# Editing a minibinder against futalosine hydrolase

The target was futalosine hydrolase from Sphingobacterium, possibly a single domain of the protein. Its site combined a helical face, bearing both hydrophobic and charged side chains, with a short strand and neighboring loops.

Target sequence: MNILVVAATKEEIVHSIPFLEENDVPYLISGVGMVSTTYTLTKALQTNKPDLLIQVGIGGILDTNAALGAVYQIETDEIFELGAEDRKNFISIEQLGFGKHRFTGRAPLLSKRLPEVPKAHGITVNKVHGSEESISRLLSRYNQPVVESMEGSALFFVSEQEQIPALQYRAISNYIEPRNKEMWQIGLAVKNINVFLRELLVHLL

Starting binder, 77 residues: SEEEKAEKLKEIIDKAKKAKNPEDLFQVMTLWTKFAAGSGVGGRNASPELKELAEQVVEAMFEAFDEIMEALEEEDQ

Predicted structure:
């Protein structure tokens, strides 16, 4: 099974790179954001098509009961607020009839079971939520664990277009709250997602 | 109870430190990821003790993986 590991930044997989290189597991540094991720991933897939895409990274979570560092699987990821405003209402691009804004990861056919990992709904944003007003609206919209990233929907979009199975995992670096970077645990989240990635790959390969 | 949560975290830390091979550590990782999401340990309102223990789980797994893989590489040489 040929796996391509995808991460927005080298820093997010820094603890795995020696392992990936020693075991001939290719990885792509896609850049931050949907545009960069869509471009770099699509371009890479024109040369070689793996059997499975695995995206790993960090993210913010809406649920303050979640431990910082905890790993979630993102099964569905949506482009946040792709559509039109009509006064106080938001009309999604799907409701307007112009396409999809939600994409679901397609599981690969595996001889071994994937680990049981808590699930969350992904939202992909161009602006990280940081005001009480916007966060209050976010809380009223979702009644399930929500993990925020800047590139997750692009993975599933490209996965759907290229017909390549994809999995997305994110370790929680912060809560979705008014800007409070002093409480962010990026180092812990990076360590945990790298432990998770390496153990997952040993299990799958 | 908070006492039960702390005991569970200490158990996970011990299992990580005793892991002998990648499969042992994979089982620890699975236990940790499930527990961390559902129990409130390490969350905003968790006690300082629970937060510290949750961080120790991650560090123990991180160290255990490197030790196990180094041992396997030495055996292959």
């Amino acid at each position: 099974m040929n796996i391509l590991v995808v991460a927005a930044t080298k820093e997010e997989i820094v603890h795995s790179i020696p392992f990936l290189e020693e075991n001939d597991v290719p990885y792509l540094i896609s850049g931050v954001g949907m545009v960069s991720t869509t471009y770099t991933l699509t371009k890479a897939l024109q040369t070689n098509k793996p059997d499975l895409l695995i995206q790993v990274g960090i993210g913010g979570i809406l649920d303050t009961n979640a431990a910082l560092g905890a790993v979630y699987q993102i099964e569905t990821d949506e482009i946040f607020e792709l559509g039109a405003e009509d006064r106080k209402n938001f009309i999604s691009i799907e409701q307007l009839g112009f396409g999809k804004h939600r994409f679901t990861g397609r599981a690969p056919l595996l001889s071994k079971r994937l680990p049981e990992v808590p699930k969350a709904h992904g939202i992909t944003v161009n602006k990280v939520h940081g005001s009480e007003e916007s966060i209050s609206r976010l809380l009223s919209r979702y009644n399930q664990p929500v993990v925020e990233s800047m590139e997750g929907s692009a993975l599933f979009f490209v996965s759907e277009q290229e017909q390549i199975p994809a999995l997305q995992y994110r370790a929680i670096s912060n809560y979705i709250e008014p800007r409070n970077k002093e409480m962010w645990q990026i180092g812990l989240a990076v360590k945990n997602i790298n432990v998770f990635l390496r153990e997952l790959l040993v299990h799958l390969l | 109870s908070e006492e039960e949560k702390a005991e569970k975290l200490k158990e996970i830390i011990d299992k990580a430190k005793k892991a002998k091979n990648p499969e042992d550590l994979f089982q620890v990782m699975t236990l940790w990821t499930k527990f961390a999401a559902g129990s409130g340990v390490g969350g905003r309102n968790a006690s300082p003790e629970l937060k510290e223990l949750a961080e120790q789980v991650v560090e123990a797994m991180f160290e255990a993986f490197d030790e196990i893989m180094e041992a396997l590489e030495e055996e292959d040489q």

The binder engaged the site through its second and third helices and the loop between them. All structures were predicted, and every binding outcome was computed from them rather than measured. Each variant was compared with the reference, the best design up to that point.

## F26A+R44A

The paired edits F26A+R44A gave a large predicted loss. Binder F26 had rested against target P115, E199 and H203. Binder R44, in the loop, had made hydrogen bonds with target T64 and Y175 and a salt bridge with E177. With both side chains truncated, the binder could not be placed reliably, and neither edit could be blamed alone.

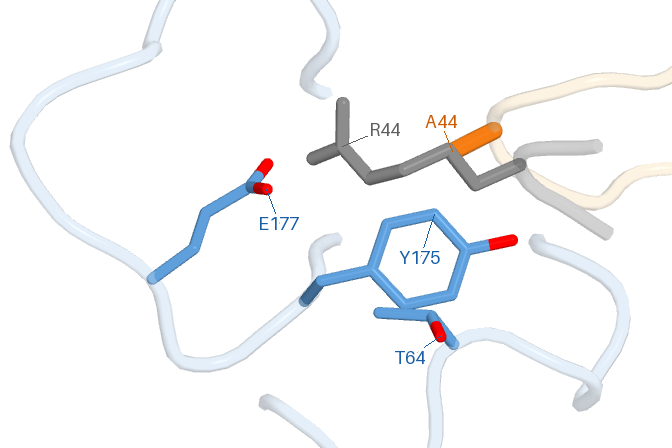
R44A beside target T64, Y175 and E177, with the old side chain gray, the new one orange and target residues blue. Here and below, any dashes link polar atoms that lie close in one sampled model; the discussion ignores those that don't recur across predictions.

## F62E

F62E, in helix 3, was computed to be favorable and became the reference. The phenylalanine had contacted target H15, K191 and V195, whereas glutamate lay against L188 and formed a salt bridge with K191. The pose shifted, bringing binder P22, L25 and F26 onto target R198, V195 and F196, respectively. Both charge pairing and repacking may have contributed.

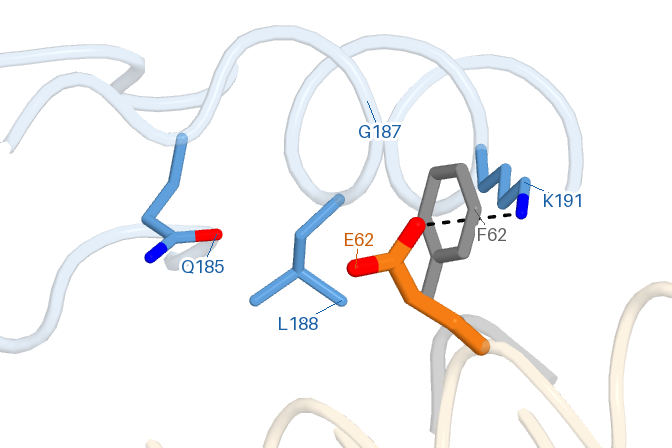
F62E near target Q185, G187, L188 and K191, with the old binder laid onto the new pose.

## D66I

D66I was predicted to impair binding. The helix 3 aspartate had paired with target K191, while isoleucine found no lasting partner. The binder moved, giving up the newly acquired contacts of its P22, L25 and F26. A branched hydrophobic residue at this polar position may have disfavored the reference pose.

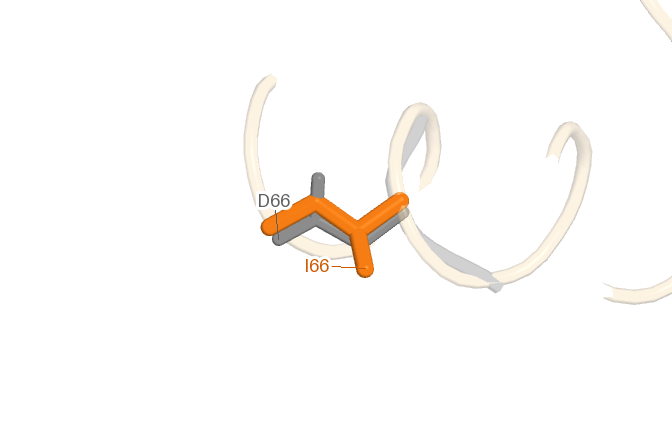
D66I, with the old binder laid onto the new pose and no target residue near enough to draw.

## F65W

With F65W, the modelled interface deteriorated sharply. Binder F65, in helix 3, had fitted against target H15, K191 and V195. Tryptophan lost V195, and the salt bridge from binder E62 to target K191 also disappeared. The larger ring probably fitted poorly enough to disturb its neighbor.

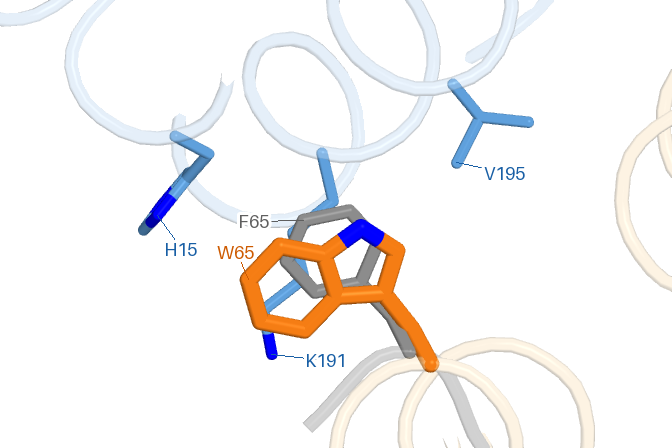
F65W with target H15, K191 and V195.

## F26R

The F26R variant ranked worse. At this helix 2 position, arginine retained contact with target P115 and E199 but lost F196. Although E199 offered an opposite charge, no salt bridge appeared, suggesting that the patch was better served by an aromatic ring.

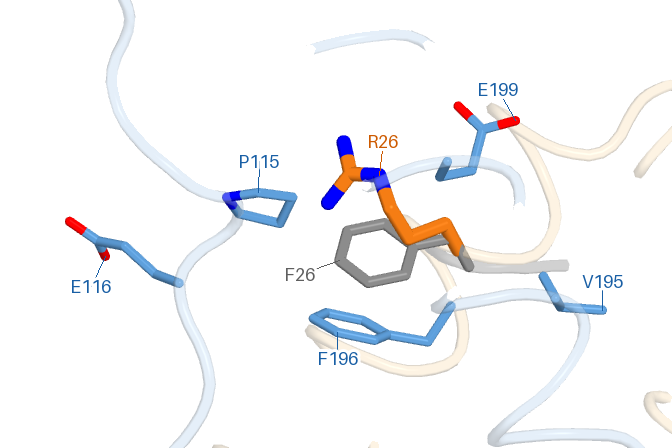
F26R among target P115, E116, V195, F196 and E199.

## M29I+T30V

M29I+T30V brought a predicted gain, and both helix 2 edits were carried forward. Isoleucine kept methionine's contacts with target V71 and N192 and added V195. Valine reached target V117, where threonine had lacked a consistent partner. Binder T33 also gained a hydrogen bond to the backbone of target V71. Compact hydrophobic side chains appeared to suit this valine-rich surface, though their separate contributions were unresolved.

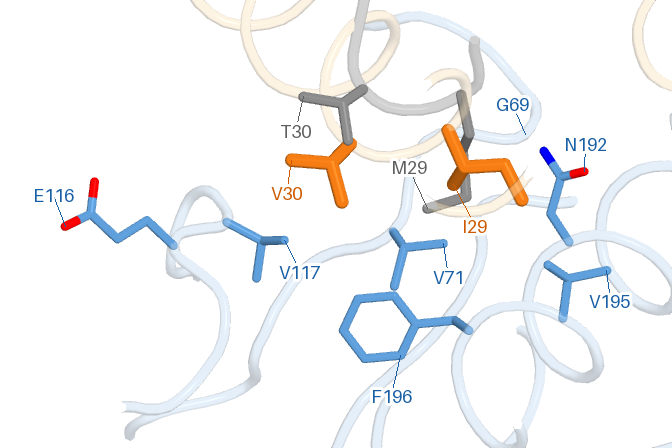
M29I+T30V with surrounding target residues, including V71, V117, N192 and V195.

## D66S

D66S left predicted binding about the same, despite removing the salt bridge to target K191. Serine made no persistent contact in its place. The earlier setback with isoleucine therefore probably reflected that side chain's character or the altered pose more than the missing charge.

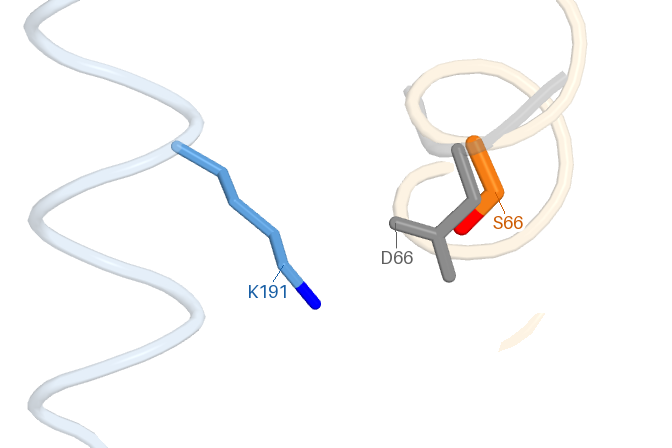
D66S beside target K191.

## G43Q

The loop edit G43Q was computed to be neutral. Glycine had only grazed target T64, N65, A66 and Y175, and glutamine engaged nothing consistently. The backbone hydrogen bond between binder R44 and target T64 was lost without evident cost. The reference was retained.

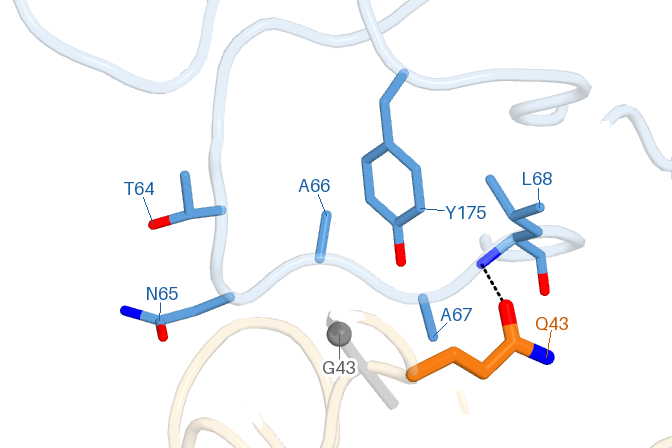
G43Q near target T64 through L68 and Y175.

## F26I

A predicted loss followed F26I. Isoleucine preserved contact with target F196 and E199 but exchanged P115 for V195. Along the same helix, binder I29 lost its packing against target V195, as did binder T33 against target V71. Taken with F26R, this suggested that the position favored the breadth of a flat ring, beyond hydrophobicity alone.

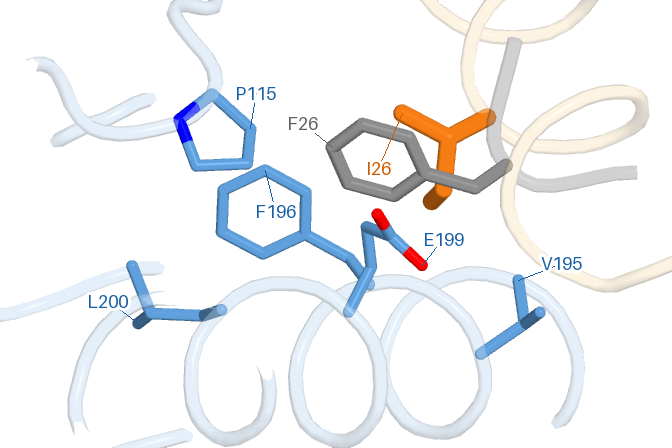
F26I among target P115, V195, F196, E199 and L200.

## K34H+G40H

K34H+G40H ranked level with the reference and was not adopted. In helix 2, H34 kept lysine's hydrogen bond to the backbone of target E116 but traded the salt bridge for contacts with V117 and P118. In the binder loop, H40 settled against target N65, which glycine had merely brushed. The added packing may have offset the lost charge pair.

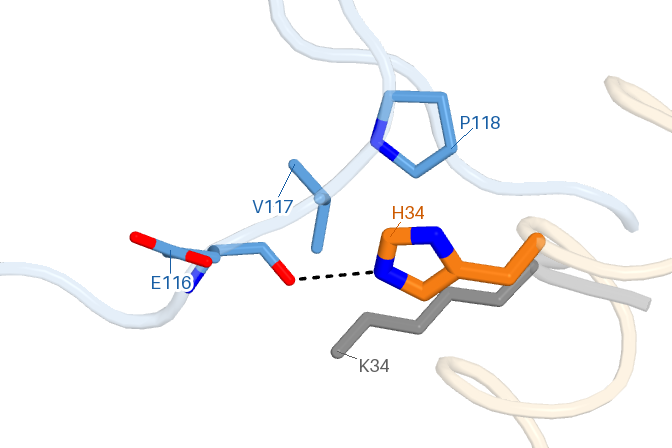
K34H with target E116, V117 and P118.

## K34L

K34L made little difference to predicted binding and was also set aside. Leucine surrendered both the hydrogen bond and the salt bridge to target E116, leaning on V117 instead. Binder position 34 thus seemed to accept quite different chemistries.

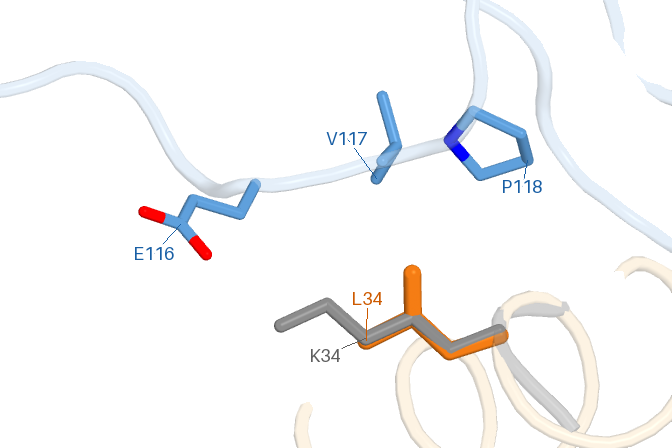
K34L with target E116, V117 and P118.

## E23R+R44G

E23R+R44G produced no clear predicted change, so the reference stood. The helix 2 edit removed a negative charge close to target E199, although arginine scarcely reached that residue. The loop edit gave up contacts with target T64, Y175 and E177, while binder G42 and G43 formed backbone hydrogen bonds with target N65 and T64. Reduced repulsion or the new backbone pairing may have compensated for losing R44.

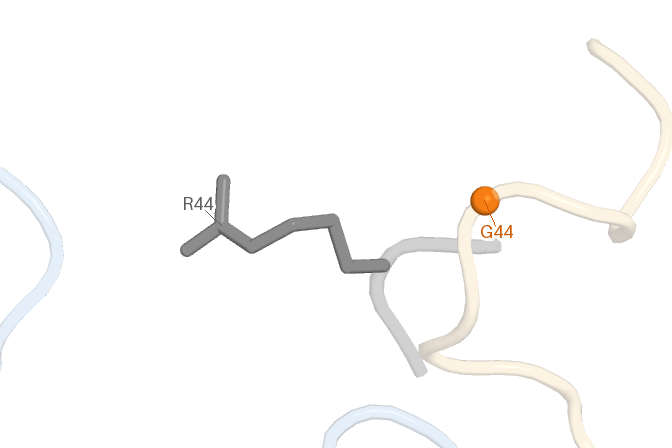
R44G, with the old binder laid onto the new pose and no target residue within drawing range.

## W32K+G40P

W32K+G40P was computed to be strongly unfavorable. Like tryptophan, the helix 2 lysine touched target A67 and hydrogen-bonded to the backbone of L68, while proline added packing against target N65. These direct contacts did not explain the result. Elsewhere, binder R44 lost its backbone bond to target T64, and binder E62 left target L188. Loss of aromatic bulk or a stiffened loop could have been responsible.

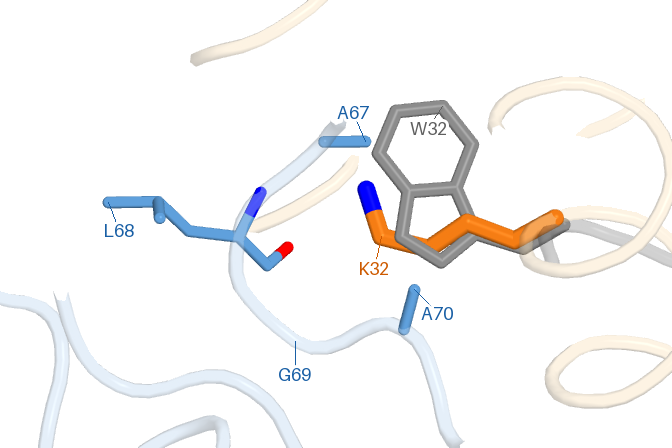
W32K beside target A67, L68, G69 and A70.

## I29W+R44Y

The I29W+R44Y variant ranked far worse. Tryptophan lost target V195 but added V117, F196 and a hydrogen bond to the backbone of G69. Tyrosine stayed against target T64 and Y175, without arginine's salt bridge to E177. Binder P22 lost target E199, and binder W32 lost its bond to target L68. Bulk at position 29 may have strained the seating of helix 2, but the edits were not tested separately.

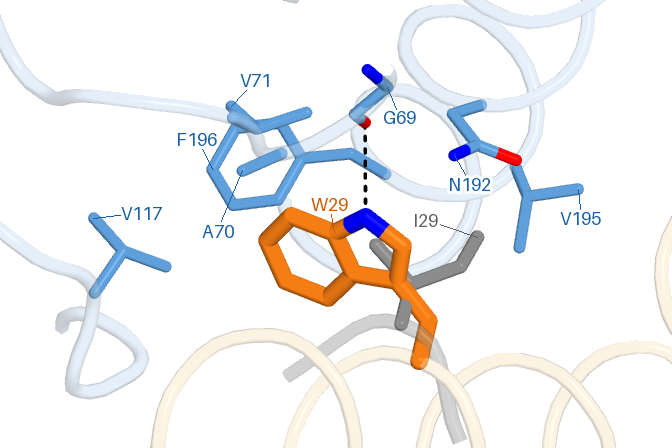
I29W among target residues including G69, V71, V117, V195 and F196.

## V58N

With V58N, the modelled interface improved, and this variant became the reference. Both valine and asparagine lay against target L188 from helix 3. Binder R44 gained packing against target T64, while binder W32 lost its hydrogen bond to target L68. The contacts offered no clear explanation, although a polar amide might suit a partly exposed position.

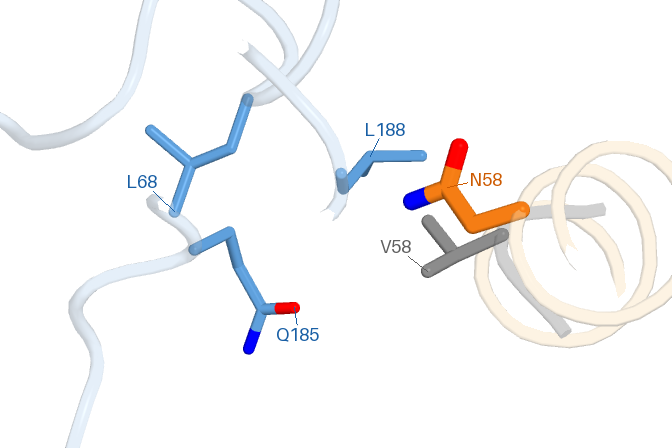
V58N with target L68, Q185 and L188.

## P22F

P22F was predicted to leave binding essentially unchanged and was not kept. In helix 2, phenylalanine retained proline's contacts with target R198 and E199 and also reached V195. The extra hydrophobic contact brought no evident net benefit.

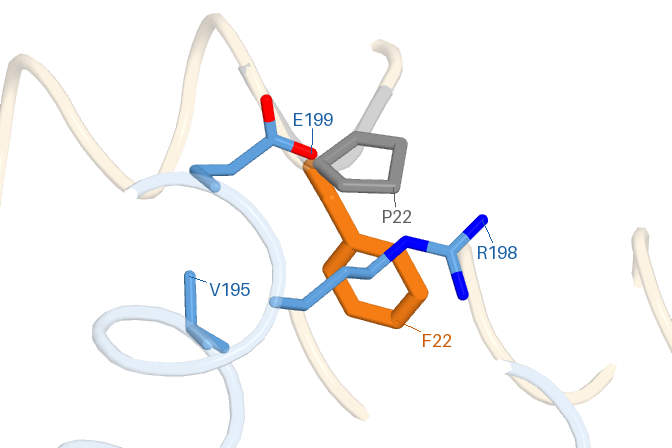
P22F with target V195, R198 and E199.

## The resulting design: M29I+T30V+V58N+F62E

The best design carried M29I+T30V+V58N+F62E. It ranked far better than the starting binder, and its interface was predicted with confidence.

Final sequence: SEEEKAEKLKEIIDKAKKAKNPEDLFQVIVLWTKFAAGSGVGGRNASPELKELAEQVNEAMEEAFDEIMEALEEEDQ

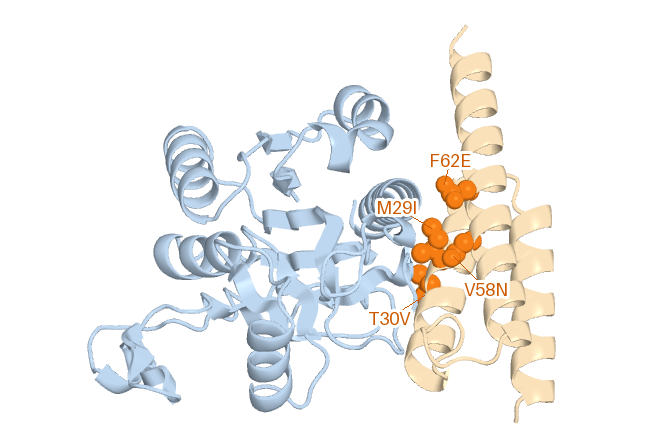
The final complex, with the target pale blue, the binder pale orange and side chains that differ from the start shown as orange spheres.

## What the target wants from a binder

On binder helix 2, the predictions favored closely fitted hydrophobic side chains. Phenylalanine at 26 spanned target P115, F196 and E199, while isoleucine at 29 and valine at 30 together covered target V117, N192, V195 and F196. Binder T33 added a hydrogen bond to the target strand.

On helix 3, they favored glutamate at 62 opposite target K191, phenylalanine at 65 against target H15, K191 and V195, and asparagine at 58 beside target L188. Salt bridges differed in apparent value, since those from binder K34 and D66 could be given up at little predicted cost. Binder positions 22 and 43 also tolerated the replacements tried.

The predictions argued against arginine or isoleucine at binder position 26, tryptophan at 65 and isoleucine at 66. F26A+R44A, W32K+G40P and I29W+R44Y were strongly disfavored as pairs. Overall, the models appeared to favor side chains matched to the local shape and polarity over those that simply added bulk.